Side-chain replacements in a minibinder against R-phenyllactate dehydratase activator

The binder covers a surface of R-phenyllactate dehydratase activator formed by a strand and nearby loops and helices, where nonpolar side chains lie among polar and charged ones. It is an 87-residue minibinder that meets this surface with its second and third helices. Every structure and binding outcome here comes from computation, not experiment.

Target sequence: MDNYFLGMDAGSTYLKAALIKDEKIISTAVLPTGIDCEKTAETLMNHICTEANINENQIKTITATGYSRRNIEVADSTISEITAHAKGVKLTAPSGICPRLLIDIGGQDSKIISLDAHGQILNFTMNDKCAAGTGKFLEVAADLLETSIDQIASLAEKSENPCQINSTCAVFAQTEIISLLAQKKSRNDILAGMHRSMANRIAKLARKYKTNGDILMTGGGAKNEALRLALEDELLCDIHEANYPQFNGAIGAALIGKKRYEKNK

Starting binder: GSSDEFRRLYSALLRLEARLENIEDPEQFRFADRFRSELRFLKDEFEEYADSFSEKEKRLFIALRIDAWDLYQDAQYRYDEFMEQQQ

Here is the predicted structure of the unmutated complex.
Amino acid sequence: MDNYFLGMDAGSTYLKAALIKDEKIISTAVLPTGIDCEKTAETLMNHICTEANINENQIKTITATGYSRRNIEVADSTISEITAHAKGVKLTAPSGICPRLLIDIGGQDSKIISLDAHGQILNFTMNDKCAAGTGKFLEVAADLLETSIDQIASLAEKSENPCQINSTCAVFAQTEIISLLAQKKSRNDILAGMHRSMANRIAKLARKYKTNGDILMTGGGAKNEALRLALEDELLCDIHEANYPQFNGAIGAALIGKKRYEKNK
Amino acid sequence: GSSDEFRRLYSALLRLEARLENIEDPEQFRFADRFRSELRFLKDEFEEYADSFSEKEKRLFIALRIDAWDLYQDAQYRYDEFMEQQQ
């Protein structure tokens, strides 16, 4: 009998799901959370089951984490988002990488999790709400500069003279970007400055938990290579992108569900 | 062993957890910045004295911080839902 375990990371903006079997990732899917988180979760589960060619009754646990986790009625249990992210690295760390520091860049928050050599949490911290260290910071820039989140890294790479960005939150950054445009600063230079500012903010949080071990970047922000490289410049060490970076929390939740199921059998 | 400073910090965190757990009216969470600030303060104080704590004490404190953060997040969600219904 094949045993499947489903994890859901119920964020304020996106609901992410990951299906695992035998500690392998079988399927992942993401949808905007929307107004009706419960219906979105059902839709996501149906999609996962269809893609994996399984019935729902083959899923032994459905474990939710994240901001809206308690509104995922299909879930049979929940887990703290910090614990889920720490666990997820077991499957998302690239081969040969043993993470001692996890930098998770989400849309609405960023988290730094310090790990021991066995993957146990040593400490953690969160960035301030609406702070420069979140994906929202770059989304605001993309909107104002009439580009997309998918293009901002490549545009920033073309910059020859990055702007100084002084704002520490996304709201005040809008005014600063408008001022820089009025000064005729190029879009590329503004975006490069935004990446550097975001990296500086995240690095200040991360530097306190200095490590000699590997650093792993997760979350949707991990897909932004310009941000990862800016963070490497700030921290003066290599930073690795997780496999399945936006699904790390969901994968962690699925793994915890598997562990709970096996402990109770 | 444990120290007087660890016991003081752990007790403070337990009291904060209890306050978060016992929020009965979502509107009470409109002071969320205060809870977040108290959690940050306790983290900073713990880190100041961390070298004097045993590994067991460190693990206990981190586990409780995770639980307290989880309760904070629950309360924030309930408040956000309450505010959406007011609109």
């Amino acid at each position: 009998m094949d045993n499947y375990f489903l994890g859901m990371d119920a964020g304020s903006t996106y609901l992410k799901a990951a299906l695992i079997k035998d500690e392998k990732i079988i399927s992942t899917a993401v949808l905007p959370t929307g107004i009706d988180c419960e219906k979105t979760a059902e839709t996501l589960m149906n999609h996962i089951c269809t893609e994996a060619n399984i019935n729902e009754n083959q899923i032994k646990t459905i474990t939710a984490t994240g901001y809206s986790r308690r509104n995922i009625e299909v879930a049979d249990s929940t887990i703290s988002e910090i614990t889920a992210h720490a666990k997820g690295v077991k499957l998302t760390a690239p081969s040969g990488i043993c993470p001692r520091l996890l930098i998770d860049i989400g849309g609405q928050d960023s988290k730094i999790i310090s790990l021991d050599a066995h993957g146990q949490i040593l400490n953690f911290t969160m960035n301030d709400k609406c702070a420069a260290g979140t994906g929202k910071f770059l989304e605001v820039a993309a909107d104002l500069l009439e580009t997309s989140i998918d293009q901002i890294a490549s545009l920033a790479e073309k910059s020859e003279n990055p702007c100084q960005i002084n704002s520490t939150c996304a709201v005040f950054a809008q005014t600063e970007i408008i001022s820089l445009l009025a000064q005729k600063k190029s879009r590329n230079d503004i975006l490069a400055g935004m990446h550097r500012s975001m990296a500086n903010r995240i690095a200040k949080l991360a530097r306190k938990y200095k490590t000699n071990g590997d650093i792993l970047m997760t979350g949707g922000g991990a897909k932004n290579e310009a941000l990862r490289l800016a963070l490497e410049d700030e921290l003066l060490c290599d930073i690795h992108e997780a496999n399945y970076p936006q699904f790390n929390g969901a994968i962690g939740a699925a793994l915890i569900g598997k562990k709970r199921y096996e402990k109770n059998k | 062993g444990s120290s007087d400073e660890f016991r003081r910090l752990y007790s403070a965190l337990l009291r904060l957890e209890a306050r978060l757990e016992n929020i009965e009216d979502p509107e009470q969470f409109r002071f969320a910045d205060r809870f977040r600030s108290e959690l940050r303060f306790l983290k900073d104080e713990f880190e100041e004295y961390a070298d004097s704590f045993s590994e067991k004490e460190k693990r206990l404190f981190i586990a409780l911080r995770i639980d307290a953060w989880d309760l904070y997040q629950d309360a924030q969600y309930r408040y956000d839902e309450f505010m959406e219904q007011q609109q």

Each round is compared with the parent sequence, the best design up to that point. Replacements are always in the binder, and target residues are marked as such.

Q: Y77, on helix 3, rests against target Y67, S68 and N71 and hydrogen-bonds to that asparagine. What does Y77F do?

A: Predicted affinity rises, and Y77F joins the parent sequence. Phenylalanine keeps the same packing without the hydrogen bond, suggesting that the ring matters more than the hydroxyl.

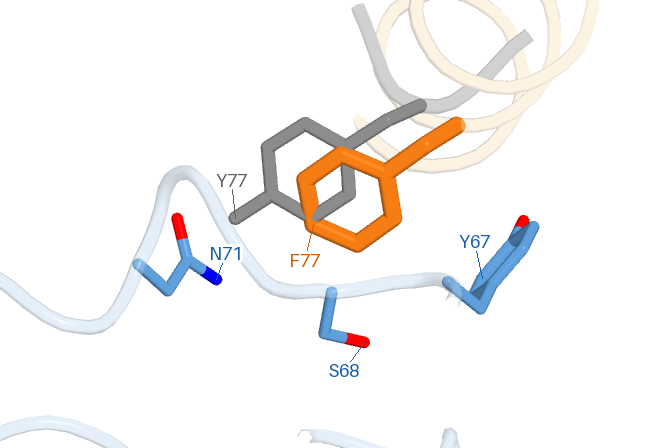
Y77F beside target Y67, S68 and N71, with the old side chain gray, the new one orange and target residues blue. These views use one predicted model apiece and draw its polar contacts as dashes; the discussion ignores those that don't recur across predictions.

Q: On helix 3, R59 grazes target Q120, while D70 forms a salt bridge with target R69 and touches target S80. How does R59N+D70W fare?

A: The pair is predicted to be severely damaging and is dropped. No reliable binding arrangement emerges. Exchanging a small acid for a bulky ring may be responsible, but neither replacement is isolated.

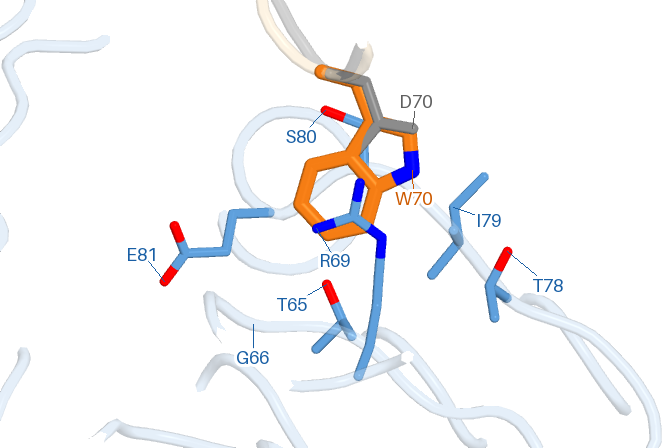
D70W laid onto the earlier design's pose, near target R69, S80 and E81.

Q: R65, on helix 3, hydrogen-bonds to target N123 and the backbone of target F124, and also packs against that phenylalanine. What follows from R65L?

A: It is predicted to be advantageous and is carried forward. Leucine retains the packing, binder K43 takes over the hydrogen bonds, and binder L39 reaches target M126. A compact nonpolar residue probably suits this spot while leaving room for the lysine.

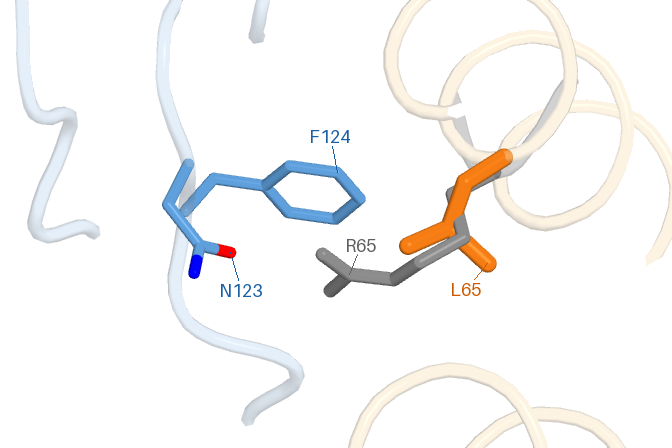
R65L with target N123 and F124.

Q: K43, on helix 2, hydrogen-bonds to target N123, Y209 and the F124 backbone, touches target M126 and lies near the like charge of target K208. What about K43Y?

A: Predicted affinity falls, so lysine stays. Tyrosine hydrogen-bonds to target N123, K208 and Y209, but the backbone bond disappears, as does binder L39's contact with target M126. A slender, flexible fit seems to outweigh relief from charge repulsion.

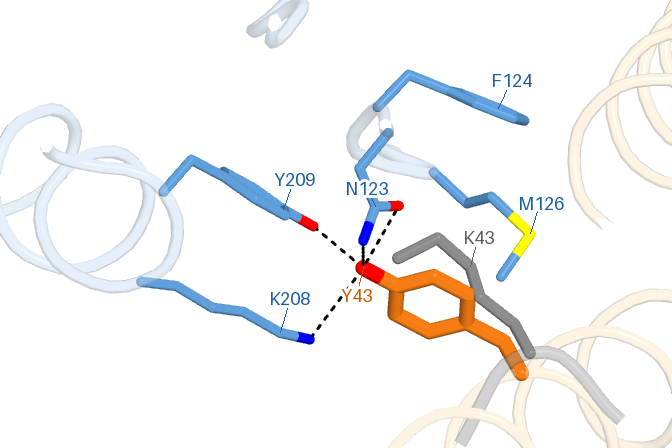
K43Y among target N123, F124, M126, K208 and Y209.

Q: D74, on helix 3, lies against target R70 and pairs with its charge. How does D74Y compare?

A: It is predicted to be tolerated, with essentially no change, and is not adopted. Tyrosine still leans on target R70, which gains a salt bridge to binder D70, perhaps compensating for the one lost.

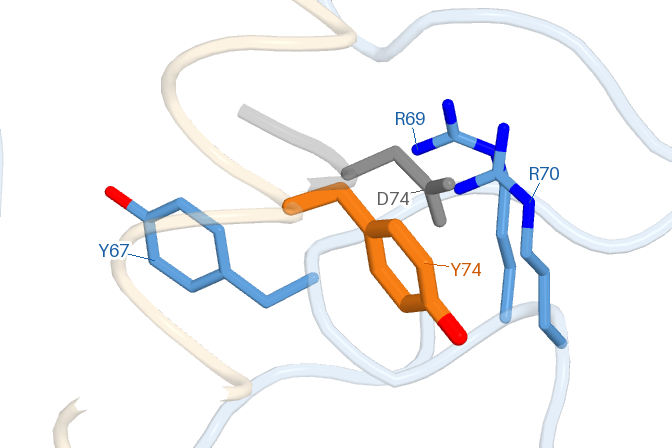
D74Y near target Y67, R69 and R70.

Q: E47, on helix 2, hydrogen-bonds to target N123 and forms a salt bridge with target K208. Binder E81, on helix 3, hydrogen-bonds to target N71. What happens with E47L+E81M?

A: Predicted affinity falls sharply, and both glutamates stay. The variant cannot be placed on the target with confidence. Nonpolar side chains cannot supply those polar bonds, a plausible cause, although each position's share is unknown.

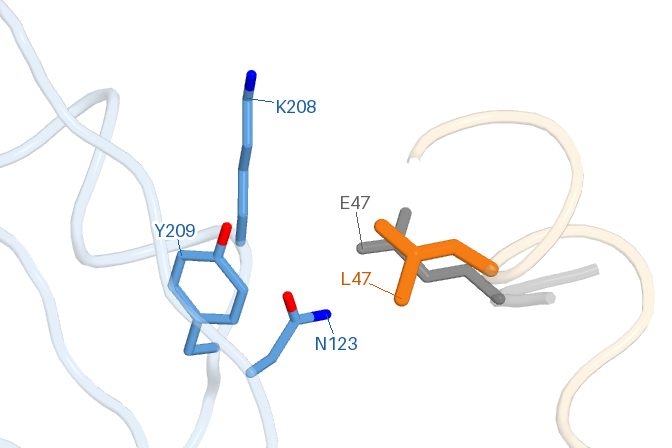
E47L with target N123, K208 and Y209.

Q: Binder E47 pairs with target K208, and binder D74 with target R70. What does E47R+D74Y bring?

A: A large fall in predicted affinity rules it out, and the modelled complex is uncertain. Since D74Y alone is tolerated, E47R is the likelier cause, presumably because it sets a positive charge against target K208.

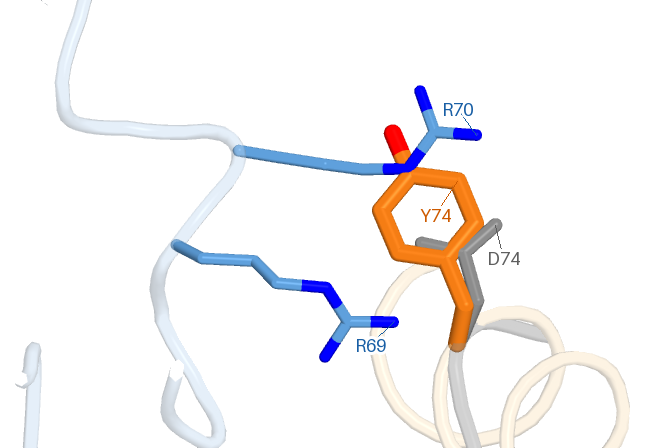
D74Y laid onto the earlier design's pose, beside target R69 and R70.

Q: Binder K43 hydrogen-bonds to the target strand, and binder D70 pairs with target R69. How does K43W+D70N turn out?

A: It is predicted to be highly damaging and is discarded. There is no trustworthy structure to inspect. Tryptophan could crowd the strand and asparagine cannot form the salt bridge, so either or both may contribute.

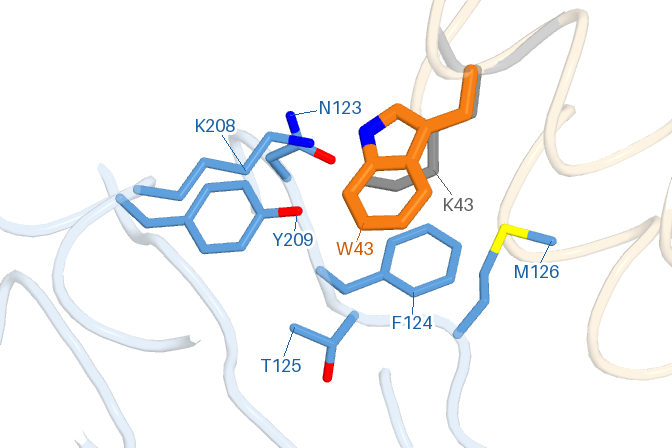
K43W laid onto the earlier design's pose, near target N123, F124, M126 and Y209.

Q: On helix 2, R36 forms a salt bridge with target D128, and L39 sits against target M126. What is the effect of R36K+L39Y?

A: Predicted affinity falls, leaving the parent sequence unchanged. Lysine preserves the salt bridge, but tyrosine leaves target M126 and only brushes target F124, which loses contact with binder W69. Disturbed nonpolar packing is a reasonable explanation, though R36K may also matter.

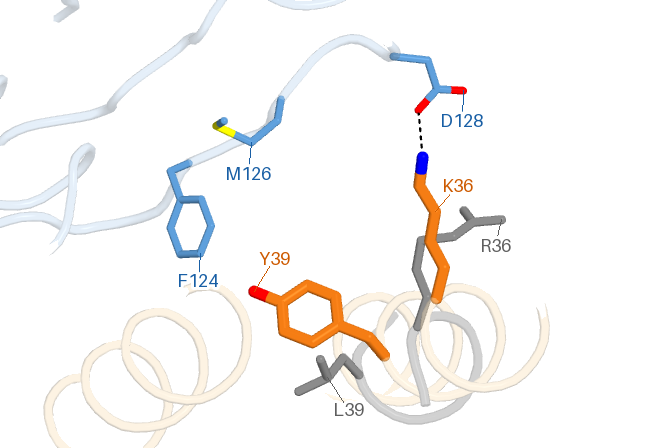
R36K+L39Y with target F124, M126 and D128.

Q: I62, on helix 3, nestles against target I121, L122 and N123. What does I62V change?

A: Predicted affinity holds about level, and isoleucine is retained. The shorter valine still reaches target I121 and L122, so the contact with target N123 appears dispensable here.

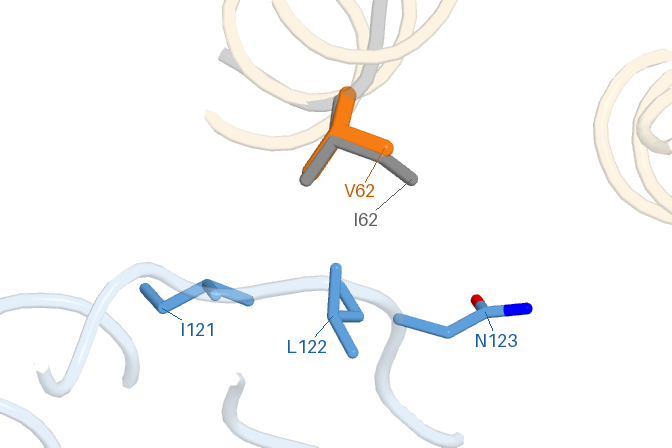
I62V against target I121, L122 and N123.

Q: A18, on helix 1, has no lasting contact with the target, while D80, on helix 3, hydrogen-bonds to target Y67. What comes of A18D+D80E?

A: The pair is predicted to be advantageous, and both enter the parent sequence. Glutamate keeps the hydrogen bond and adds packing against target Y67, which also gains a backbone hydrogen bond with binder F77. The longer reach may help, but A18D, though still out of steady contact, could contribute.

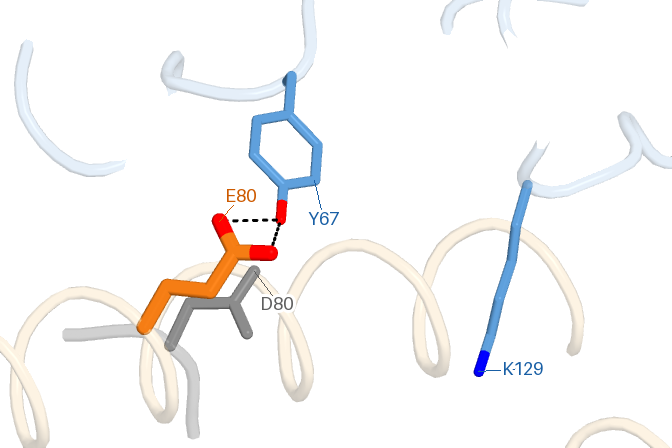
D80E with target Y67 and K129.

Q: In this parent sequence, K43 still hydrogen-bonds to target N123, Y209 and the F124 backbone and touches target M126. How does K43Y fare here?

A: Predicted affinity falls steeply, and lysine remains. Tyrosine bonds to target N123 and Y209 but loses the backbone bond and the methionine contact, while binder R40 loses its salt bridge to target D128. The ring probably unsettles its neighbours on helix 2.

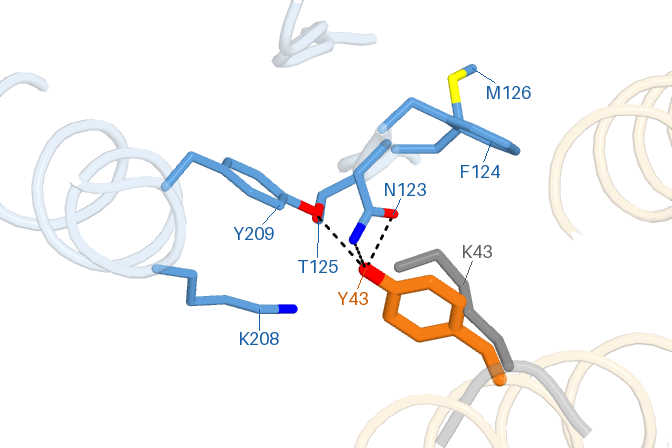
K43Y beside target N123, F124, M126, K208 and Y209.

Q: R40, on helix 2, touches target M126, hydrogen-bonds to its backbone and pairs with target D128. One turn along, binder K43 bonds to the target strand. What does R40F+K43L do?

A: This combination is predicted to be very damaging and is set aside. Phenylalanine meets target M126 and leucine meets target F124, but the polar bonds at both positions vanish. Nonpolar contact alone seems a poor substitute.

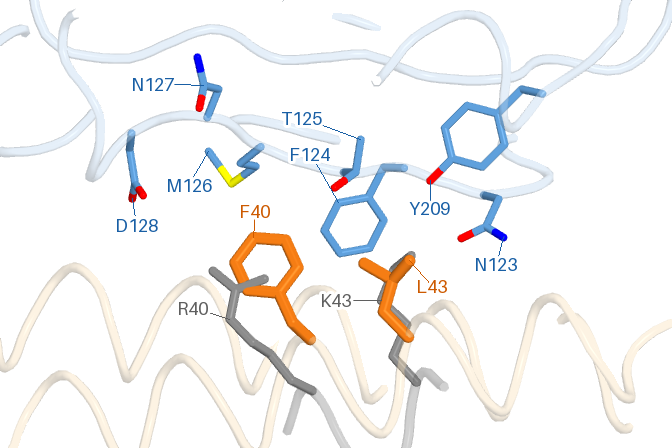
R40F+K43L near target N123, F124, M126 and D128.

Q: L39, on helix 2, contacts target M126, whereas K58, on helix 3, has no consistent target partner. What results from L39W+K58Q?

A: Predicted affinity falls, and neither replacement is kept. Glutamine likewise finds no partner. Tryptophan settles on target F124, while binder W69 loses that residue and binder K43 loses target M126. The resemblance to the L39Y variant suggests that large rings displace neighbours, although neither ring is tested alone.

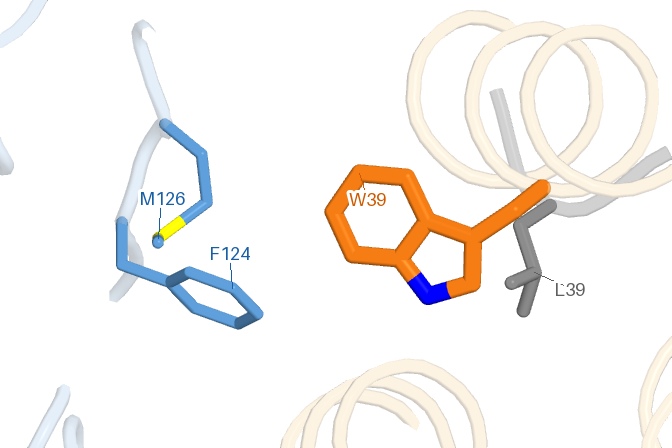
L39W with target F124 and M126.

Q: On helix 2, F46 makes no persistent target contact, while E47 hydrogen-bonds to target N123 and Y209 and pairs with target K208. What about F46N+E47Q?

A: It is predicted to be strongly damaging, so the parent sequence stands. Glutamine keeps only the bond to target Y209, and the new asparagine remains unengaged. Losing the negative charge would fit the other E47 variants, though removing phenylalanine might also loosen the binder's fold.

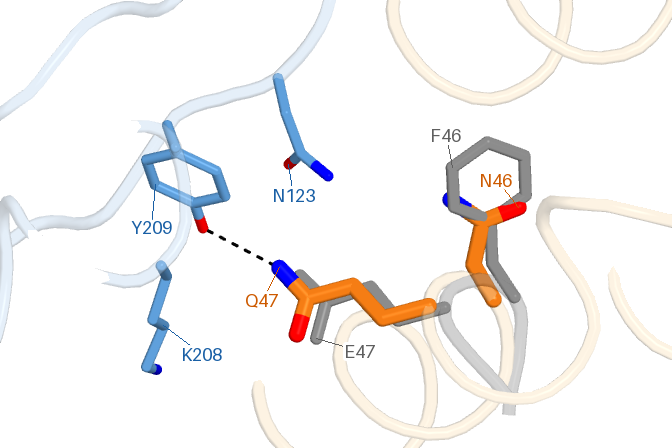
F46N+E47Q near target N123, K208 and Y209.

The best design overall carries A18D+R65L+Y77F+D80E. Its predicted affinity is far above that of the starting binder, and its interface is modelled with confidence.

Final binder: GSSDEFRRLYSALLRLEDRLENIEDPEQFRFADRFRSELRFLKDEFEEYADSFSEKEKRLFIALLIDAWDLYQDAQFRYEEFMEQQQ

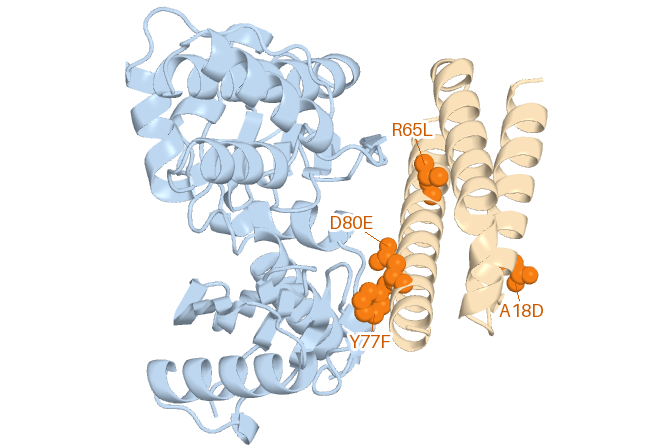
The whole final complex, with the target pale blue, the binder pale orange and side chains that differ from the start as orange spheres.

The predictions favor a nonpolar centre, with binder L39, I62, L65, I66 and W69 covering target I121, F124 and M126. Leucine suits position 65, and valine is tolerated at 62. Around target Y67, they favor phenylalanine at binder position 77 and probably glutamate at 80.

Bordering that centre, they favor binder R40 and K43, long polar side chains that reach the target backbone, and acids at 47 and probably 70, facing target K208 and R69. Position 74 accepts aspartate or tyrosine. The predictions argue against tyrosine at 43 and, on evidence from paired replacements only, against large rings at 39, nonpolar residues at 40 and 43, and removing the negative charge at 47 or 70.